Biochemist: The target is a bacteriocin from Cyanophyceae, possibly one domain of a longer protein: MDKQKLLSSARSFGAEARANQRSSFMTKDDREDLIHTAGVAKWGDLPEELRDGLQAAWNEGFEAESKTYFS
The starting binder is an antibody Fv, a VH and a VL, each numbered straight through from its first residue: VH: QVQLVQSGAEVKKPGASVKVSCKASGYTSTNPNINWVRQAPGQGLEWMGWIFINSGVANYAQKVQGRVTMTADTSTSTAYMDLRSLRSDDTAVYYCARPGNEFDDDDFIIEMVWGQGTTVTVSS VL: DIVMTQTPLSLSVTPGQPASISCKSSQSLTLSHGTNLLYWYLQKPGQPPQLLIYEDSDRTSGVPDRFSGSGSGTDFTLKISRVEAEDVGIYYCMQALTIPLTFGQGTKVEIK

Modelled complex:
Amino acid sequence: MDKQKLLSSARSFGAEARANQRSSFMTKDDREDLIHTAGVAKWGDLPEELRDGLQAAWNEGFEAESKTYFS
Amino acid sequence: QVQLVQSGAEVKKPGASVKVSCKASGYTSTNPNINWVRQAPGQGLEWMGWIFINSGVANYAQKVQGRVTMTADTSTSTAYMDLRSLRSDDTAVYYCARPGNEFDDDDFIIEMVWGQGTTVTVSS
Amino acid sequence: DIVMTQTPLSLSVTPGQPASISCKSSQSLTLSHGTNLLYWYLQKPGQPPQLLIYEDSDRTSGVPDRFSGSGSGTDFTLKISRVEAEDVGIYYCMQALTIPLTFGQGTKVEIK
């Protein structure tokens, strides 16, 4: 499991969601992609620290993309 | 446990401004945005915008664009909503709300945390 | 802006009977992989809204399984299989596909 690749993917998904004018909720599509990339069957199989970390990274990507529209 | 505690009720005259605060307390490892939603008496819910506390980046609903400023103080984990040039139809309960998550052993569960609401009355 | 239309606007129900609330959107809320960005809230008297259902059919923590959501595209339904006294309040659907976030007008559920 490559944790830095997962965090990078989560940031990219958040940025993509913002670019599509979506809400700030991480979607089931993004969660399922992250689970698949991690090679696990479900969110609960991820390391405990990474479960919150991926949500935080998604929000960070969303936030960073938001800045490109208002800076 | 995360809580959102809002400032107290306000009575204002038309043309004034109001600044409502929303303090996040409790531990969280995520950095979600704070949404502002208002509800006029006897009416439905209206989204006003959101702000990210850490960066101060905000998006506003077009209906209130130009009259609203959302700000944040990262040192106190407090979001603010400043609505200017008040009109009688701005009379409402103003809520802050943030997305959250809960992890069951097997599941990701979306939650939503709401402040208690701040009543703003605009009357002559 | 995406317009959300709820029906009925008011519902009077005998305790223990089912209830059904419809929510229609002015455009599809379904993402390419099938996720529906439709949320249901309940606002009990004197309280802030509370999330019941996210992504059309998933219950948030503490929501009993008598609440169920279904639908796709532009048509969504919240069902309460047996209405109880604590279910009284105003139910709102919300779309989370695009900003501005928009709500239905609400459905007031009362006990008969």
The structures here are computed models, and every shift in binding is likewise a prediction, not a measurement.

Biochemist: The first round puts a charge in CDR-H3: VH Phe103Lys. In the parent, Phe103 packs on the target's Trp43, Arg51 and Asp52. If Phe103Lys were made, would you call the result a stronger or weaker binder?

Structural biologist: Weaker, by prediction, so the parent stays. Lys103 keeps no steady contact with the target, and nearby VH contacts to the target's Asp52, Gln55 and Glu63 go too. A likely reason is that lysine can't replace an aromatic ring against Trp43, and its positive charge is unwelcome beside Arg51.

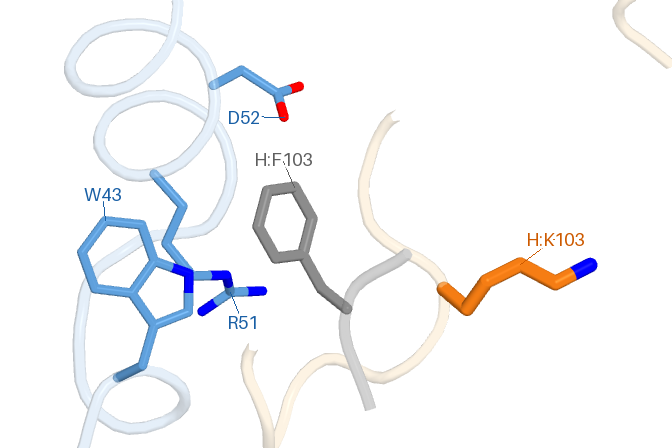
Close-up of VH Phe103Lys, old side chain gray and new one orange, with the target's Trp43, Arg51 and Asp52 in blue. In every panel, a dashed line is a polar contact in that particular model; the text goes by what most predictions agree on, which may be fewer bonds.

Biochemist: Next, also in CDR-H3, is VH Asp106Asn. Asp106 forms a salt bridge with the target's Lys42 and packs against it. What is the expected binding outcome of Asp106Asn?

Structural biologist: Probably diminished binding, and the parent is unchanged. Asn106 only brushes Lys42, Trp43 and Gly44, and the salt bridge is gone. The two side chains are close in size, so the lost negative charge is the likely cause.

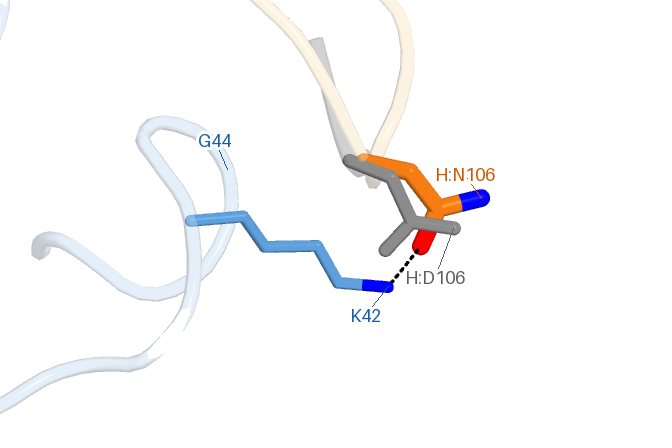
Close-up of VH Asp106Asn with the target's Lys42 and Gly44.

Biochemist: This round makes three changes at once: VH Phe52Met in CDR-H2, VH Pro99Tyr in CDR-H3 and VL Glu55Asp in CDR-L2. Phe52 packs on the target's Phe62 and Glu63, and Pro99 on its Phe25. VL Glu55 packs on Thr27 and Lys28, hydrogen-bonds to the backbone of Lys28 and forms a salt bridge with Arg31. Does the set improve binding, or is it a liability?

Structural biologist: It's a predicted liability, so none of the three is kept. Met52 and Tyr99 still pack on the same target residues as before, but Asp55 makes only slight contact with Lys28 and loses the salt bridge with Arg31. Aspartate is one carbon shorter than glutamate, which may explain the lost reach. Still, the changes came together, so the blame can't be assigned to one of them.

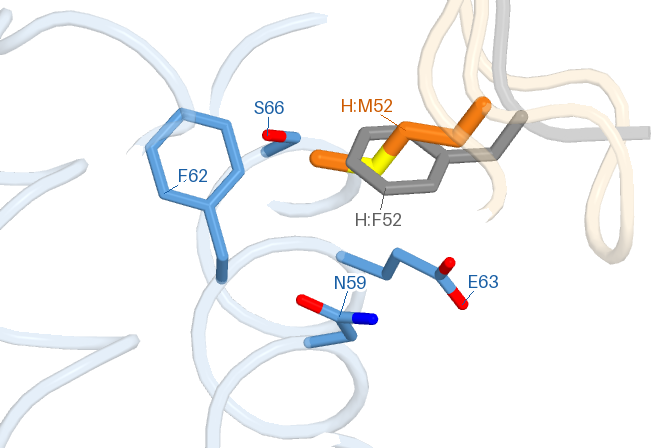
Close-up of VH Phe52Met with the target's Asn59, Phe62, Glu63 and Ser66.

Biochemist: Now CDR-L3, with VL Thr98Ile. Thr98 packs on the target's Gln21. If Thr98Ile were made, would you call the result a stronger or weaker binder?

Structural biologist: Stronger, according to the prediction, and Ile98 is carried into the parent. The modelled contacts don't show why: Ile98 touches Asn20 and Gln21 only lightly.

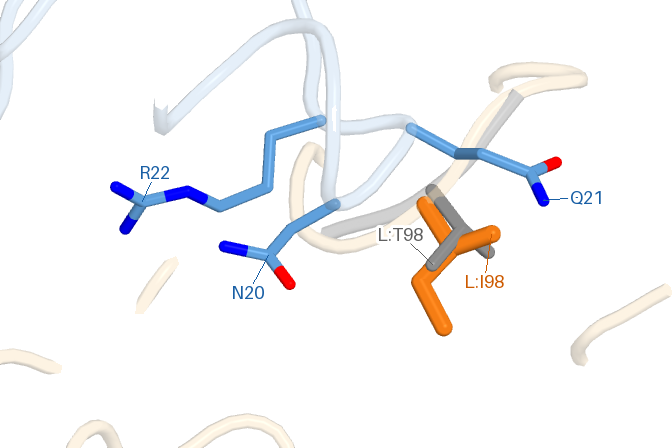
Close-up of VL Thr98Ile with the target's Asn20, Gln21 and Arg22.

Biochemist: The neighbouring residue comes next: VL Ile99Asp. In the new parent, Ile99 pairs backbone to backbone with the target's Gln21, and its side chain packs there as well. What is the expected binding outcome of Ile99Asp?

Structural biologist: Probably improved binding, so Asp99 joins Ile98 in the parent. The backbone pairing with Gln21 survives, while the side-chain packing disappears. No new contact accounts for the gain. An acidic residue may suit a region that includes the target's Arg18 and Arg22, but the model shows no salt bridge to either.

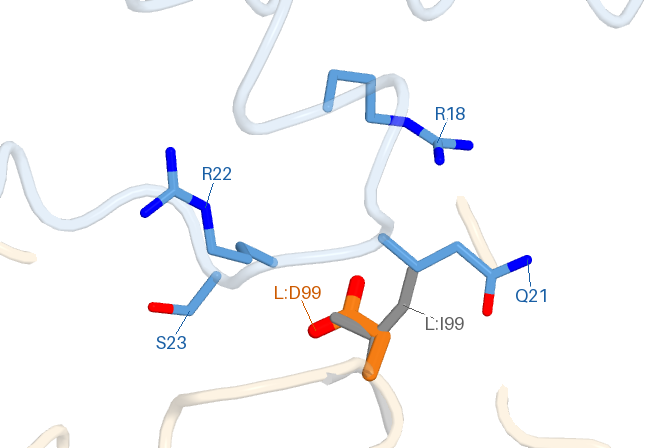
Close-up of VL Ile99Asp with the target's Arg18, Gln21, Arg22 and Ser23.

Biochemist: Back to the heavy chain, for VH Asn33Phe in CDR-H1. Asn33 hydrogen-bonds to the target's Ser24. Does Asn33Phe improve binding, or is it a liability?

Structural biologist: It's a liability, and a large one by prediction; the parent keeps Asn33. Phe33 packs on Ser24 but can't make the side-chain hydrogen bond. VH Phe52 and VL Thr35 pick up some packing, while VH Thr30 loses Gln55 and VH Asn31 loses its hydrogen bond to Glu63. The likely problem is a bulky, nonpolar ring where a smaller polar side chain had a polar partner.

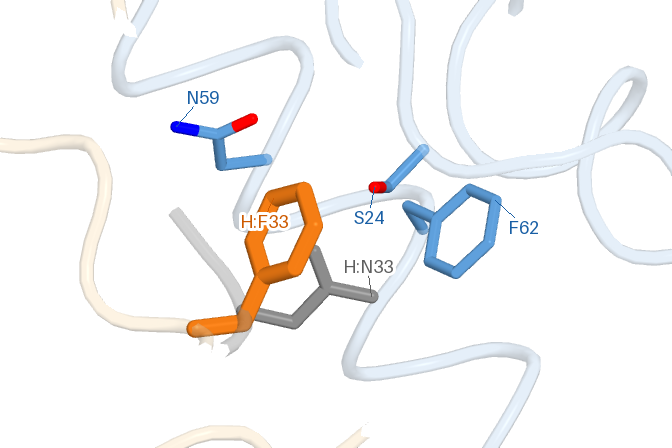
Close-up of VH Asn33Phe with the target's Ser24, Asn59 and Phe62.

Biochemist: Three light-chain changes arrive together here: VL His33Lys and Leu37Gln in CDR-L1, and VL Leu97Phe in CDR-L3. His33 packs on the target's Asp29, Leu37 packs on Thr27, and Leu97 lightly touches the stretch from Asn20 to Ser23. If all three were made, would you call the result a stronger or weaker binder?

Structural biologist: Stronger, in the prediction, and all three enter the parent. Lys33 still packs on Asp29, adds a backbone hydrogen bond to it and forms a salt bridge with Asp33. Phe97 now packs on Arg22, while Gln37 has only a faint contact with Thr27. Opposite charges at Lys33 and a larger aromatic surface at Phe97 are plausible contributors, but this round can't separate them.

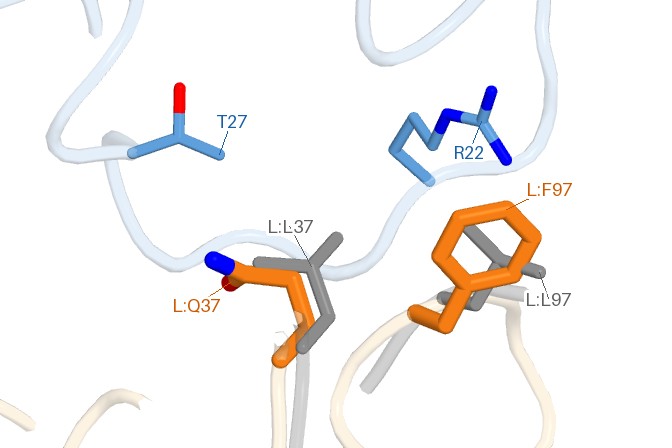
Close-up of VL Leu97Phe and Leu37Gln with the target's Arg22 and Thr27.

Biochemist: Another triple, all in VH: Pro32Gly in CDR-H1, with Phe108Trp and Ile110Gln in CDR-H3. Pro32 just grazes the target's Asn59. Phe108 packs on Met26, Arg31 and Trp43, and Ile110 makes slight contact with Met26 and Arg31. What is the expected binding outcome of the set?

Structural biologist: Probably diminished binding, so the parent stands. Yet there are new contacts: Trp108 hydrogen-bonds to Gln55, and Gln110 packs on Phe25 and hydrogen-bonds to the backbone of Met26. Against that, Trp108 no longer packs on Met26, and Asp106 loses its backbone pairing with Gly44. Extra hydrogen bonds evidently don't guarantee a better prediction, and no single change can be blamed.

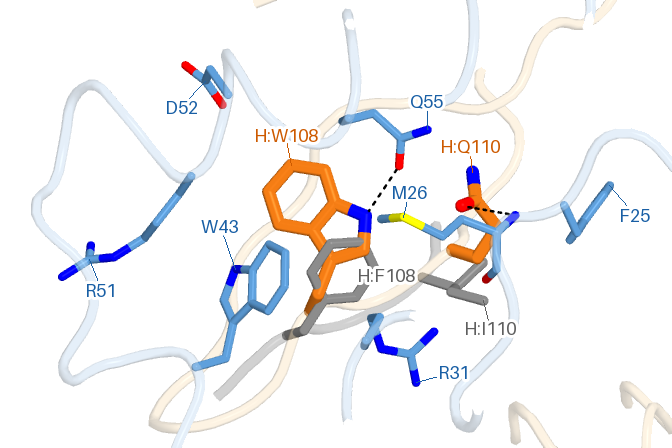
Close-up of VH Phe108Trp and Ile110Gln with the target's Phe25, Met26, Arg31, Trp43, Arg51, Asp52 and Gln55.

Biochemist: A subtle one in CDR-L3: VL Leu101Ile. Leu101 has light contact with the target's Ser23 and Phe25. Does Leu101Ile improve binding, or is it a liability?

Structural biologist: Neither; it's predicted to be neutral, and the parent keeps Leu101. Ile101 packs on Ser23, and small gains and losses elsewhere seem to offset one another. That fits a swap between two nonpolar side chains of equal size.

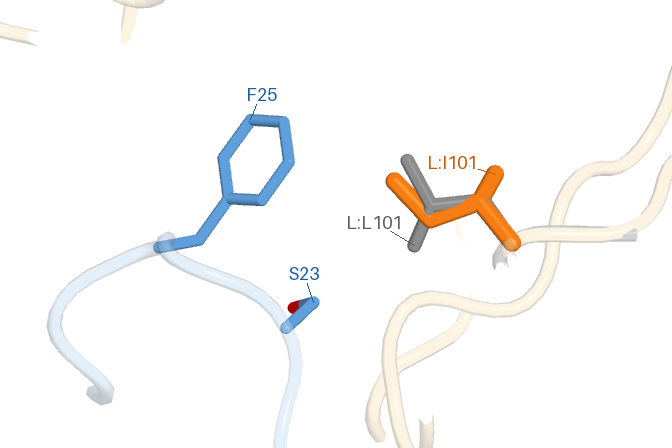
Close-up of VL Leu101Ile with the target's Ser23 and Phe25.

Biochemist: In CDR-H1, consider VH Asn31Ser. Asn31 hydrogen-bonds to the target's Glu63. If Asn31Ser were made, would you call the result a stronger or weaker binder?

Structural biologist: Neither; the prediction is comparable to before, and Asn31 stays in the parent. The shorter Ser31 loses Glu63 and only skims Asn59. That hydrogen bond therefore seems to add little, perhaps because VH Ser55 also bonds to Glu63 in the parent.

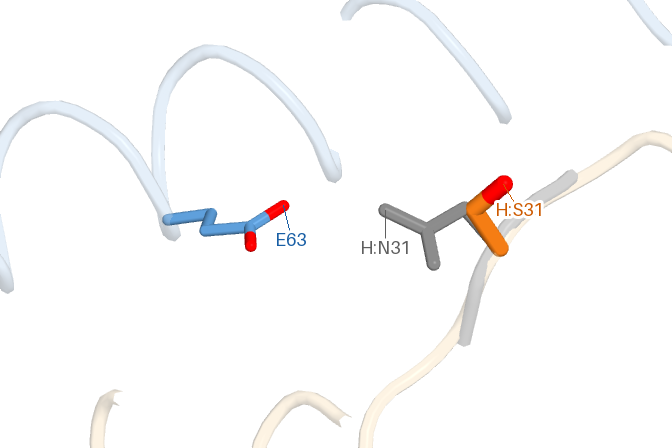
Close-up of VH Asn31Ser with the target's Glu63.

Biochemist: CDR-L2 again, this time with a single change: VL Glu55Tyr. Glu55 still has its packing on Thr27 and Lys28, its hydrogen bond to the backbone of Lys28 and its salt bridge with Arg31. What is the expected binding outcome of Glu55Tyr?

Structural biologist: Probably diminished binding, so Glu55 remains. Tyr55 packs on Lys28 and hydrogen-bonds to Arg31, and VL Ser32 gains hydrogen bonds to Asp29. What is missing is a negative charge between two basic target residues, which is the likely reason for the loss.

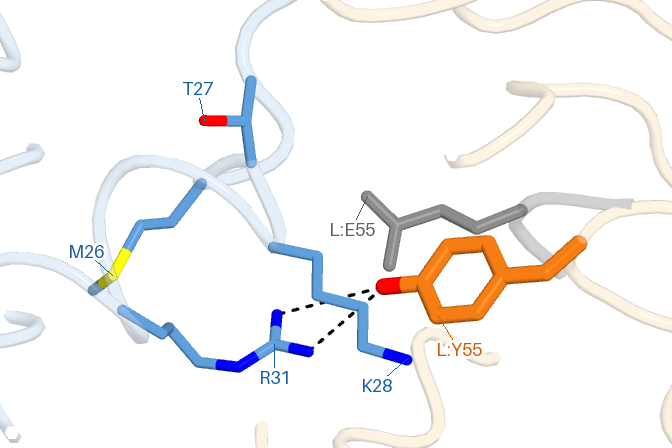
Close-up of VL Glu55Tyr with the target's Met26, Thr27, Lys28 and Arg31.

Biochemist: Now VH Ala58Gly in CDR-H2. Ala58 barely meets the target's Phe70. Does Ala58Gly improve binding, or is it a liability?

Structural biologist: Neither; it's neutral by prediction, and the parent keeps Ala58. Gly58 has the same marginal contact, although neighbouring VH Asn59 stops packing on Phe70. Removing one methyl group from a residue that contributes so little would be expected to matter little.

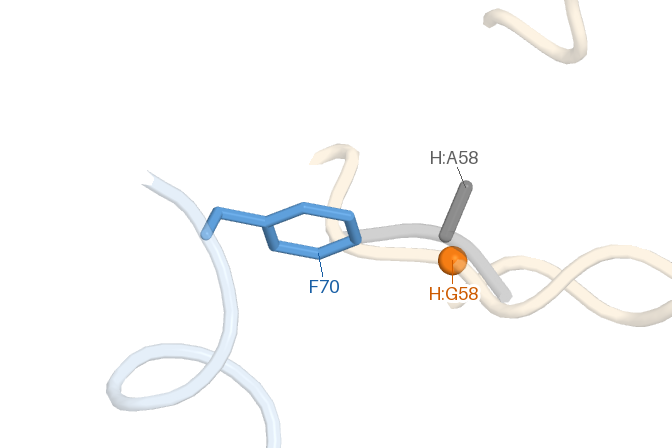
Close-up of VH Ala58Gly with the target's Phe70.

Biochemist: Position 108 in CDR-H3 returns, alone: VH Phe108Tyr. Phe108 packs on the target's Met26, Arg31 and Trp43. If Phe108Tyr were made, would you call the result a stronger or weaker binder?

Structural biologist: Neither; it's modelled as comparable to before, so Phe108 stays. Tyr108 keeps all three contacts and adds packing and a hydrogen bond to Gln55. The retained aromatic ring probably explains why nothing is lost, while the added hydrogen bond brings no predicted gain.

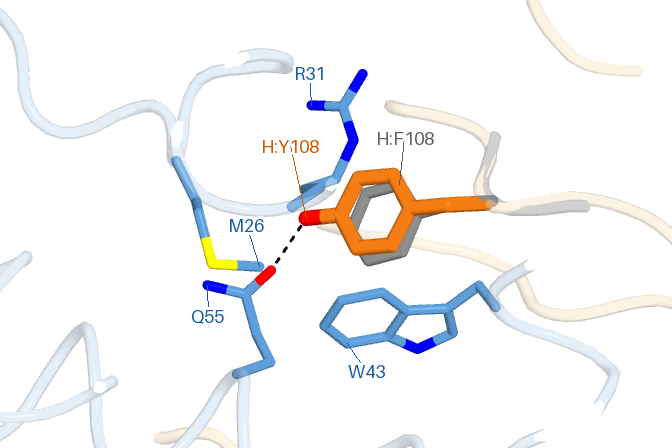
Close-up of VH Phe108Tyr with the target's Met26, Arg31, Trp43 and Gln55.

Biochemist: This round combines VH Val57Thr in CDR-H2, VH Asp106Lys in CDR-H3 and VL Ile98Lys in CDR-L3. Val57 packs on the target's Ser66 and Lys67. Asp106 has its salt bridge with Lys42 and a backbone pairing with Gly44, and Ile98 packs on Gln21. What is the expected binding outcome of the set?

Structural biologist: Probably diminished binding, and the parent is untouched. Thr57 keeps Ser66 but not Lys67, Lys106 has no steady target contact, and Lys98 makes only passing contact around Gln21. Placing Lys106 near Lys42 sets like charges against each other, a likely contributor given that Asp106Asn alone was also predicted to be weaker. The other two can't be judged separately.

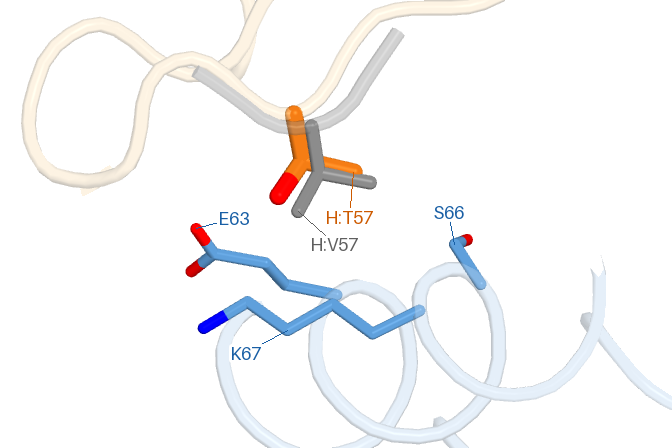
Close-up of VH Val57Thr with the target's Glu63, Ser66 and Lys67.

Biochemist: Finally, CDR-L1 and VL Lys33Leu. Lys33 packs on the target's Asp29, hydrogen-bonds to it through its backbone and forms a salt bridge with Asp33. Does Lys33Leu improve binding, or is it a liability?

Structural biologist: Neither; the prediction is neutral, and Lys33 stays. Leu33 keeps both contacts with Asp29 and loses only the salt bridge. That charge pair therefore seems dispensable here, perhaps because the contacts with Asp29 carry over.

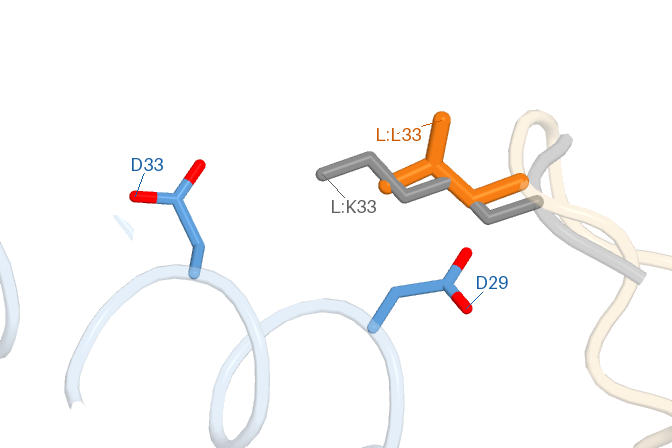
Close-up of VL Lys33Leu with the target's Asp29 and Asp33.

Biochemist: Which design stands at the end, then?

Structural biologist: The parent carrying five VL changes: His33Lys, Leu37Gln, Leu97Phe, Thr98Ile and Ile99Asp. Its VH is that of the starting design. It is predicted to bind much more strongly than the start, with a confidently modelled interface, though whether it binds in reality is unknown. Its sequences are: VH: QVQLVQSGAEVKKPGASVKVSCKASGYTSTNPNINWVRQAPGQGLEWMGWIFINSGVANYAQKVQGRVTMTADTSTSTAYMDLRSLRSDDTAVYYCARPGNEFDDDDFIIEMVWGQGTTVTVSS VL: DIVMTQTPLSLSVTPGQPASISCKSSQSLTLSKGTNQLYWYLQKPGQPPQLLIYEDSDRTSGVPDRFSGSGSGTDFTLKISRVEAEDVGIYYCMQAFIDPLTFGQGTKVEIK

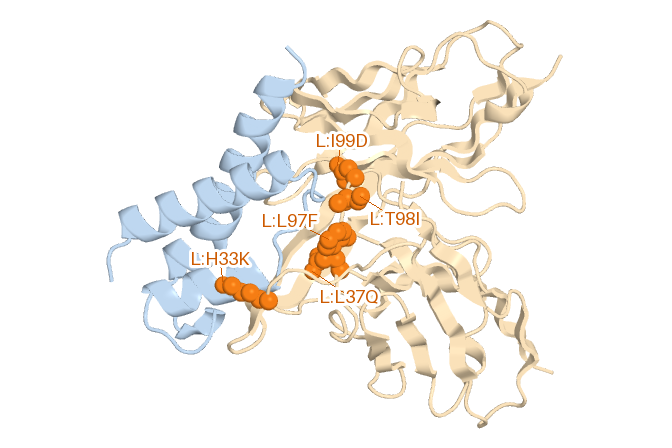
The whole final complex, target pale blue and binder pale orange, with the side chains that differ from the start as orange spheres.

Biochemist: What does this target want from a binder?

Structural biologist: The predictions favor an aromatic residue at VH 103, against the target's Trp43 and Arg51, and an acid at VH 106, facing Lys42. They favor glutamate at VL 55, between Lys28 and Arg31; tyrosine there is predicted to be weaker, and aspartate appeared only in a losing set. VH 33 wants a small polar residue such as asparagine beside Ser24, not a large ring. At VH 108, phenylalanine and tyrosine look equivalent, while tryptophan was tried only in a losing combination.

Biochemist: And the light-chain loops?

Structural biologist: Near Gln21, the predictions prefer isoleucine to threonine at VL 98 and aspartate to isoleucine at VL 99, for reasons the contacts leave open. Lys33, Gln37 and Phe97 help as a group; lysine and leucine look interchangeable at 33, and the shares of the other two are unknown. VH 31, VH 58 and VL 101 tolerate the conservative swaps tried. What to avoid is clearer: positive charge near Lys42 or Arg51, loss of the acid beside Lys28 and Arg31, and bulk at VH 33. A new hydrogen bond isn't worth much by itself if it costs one of those anchors.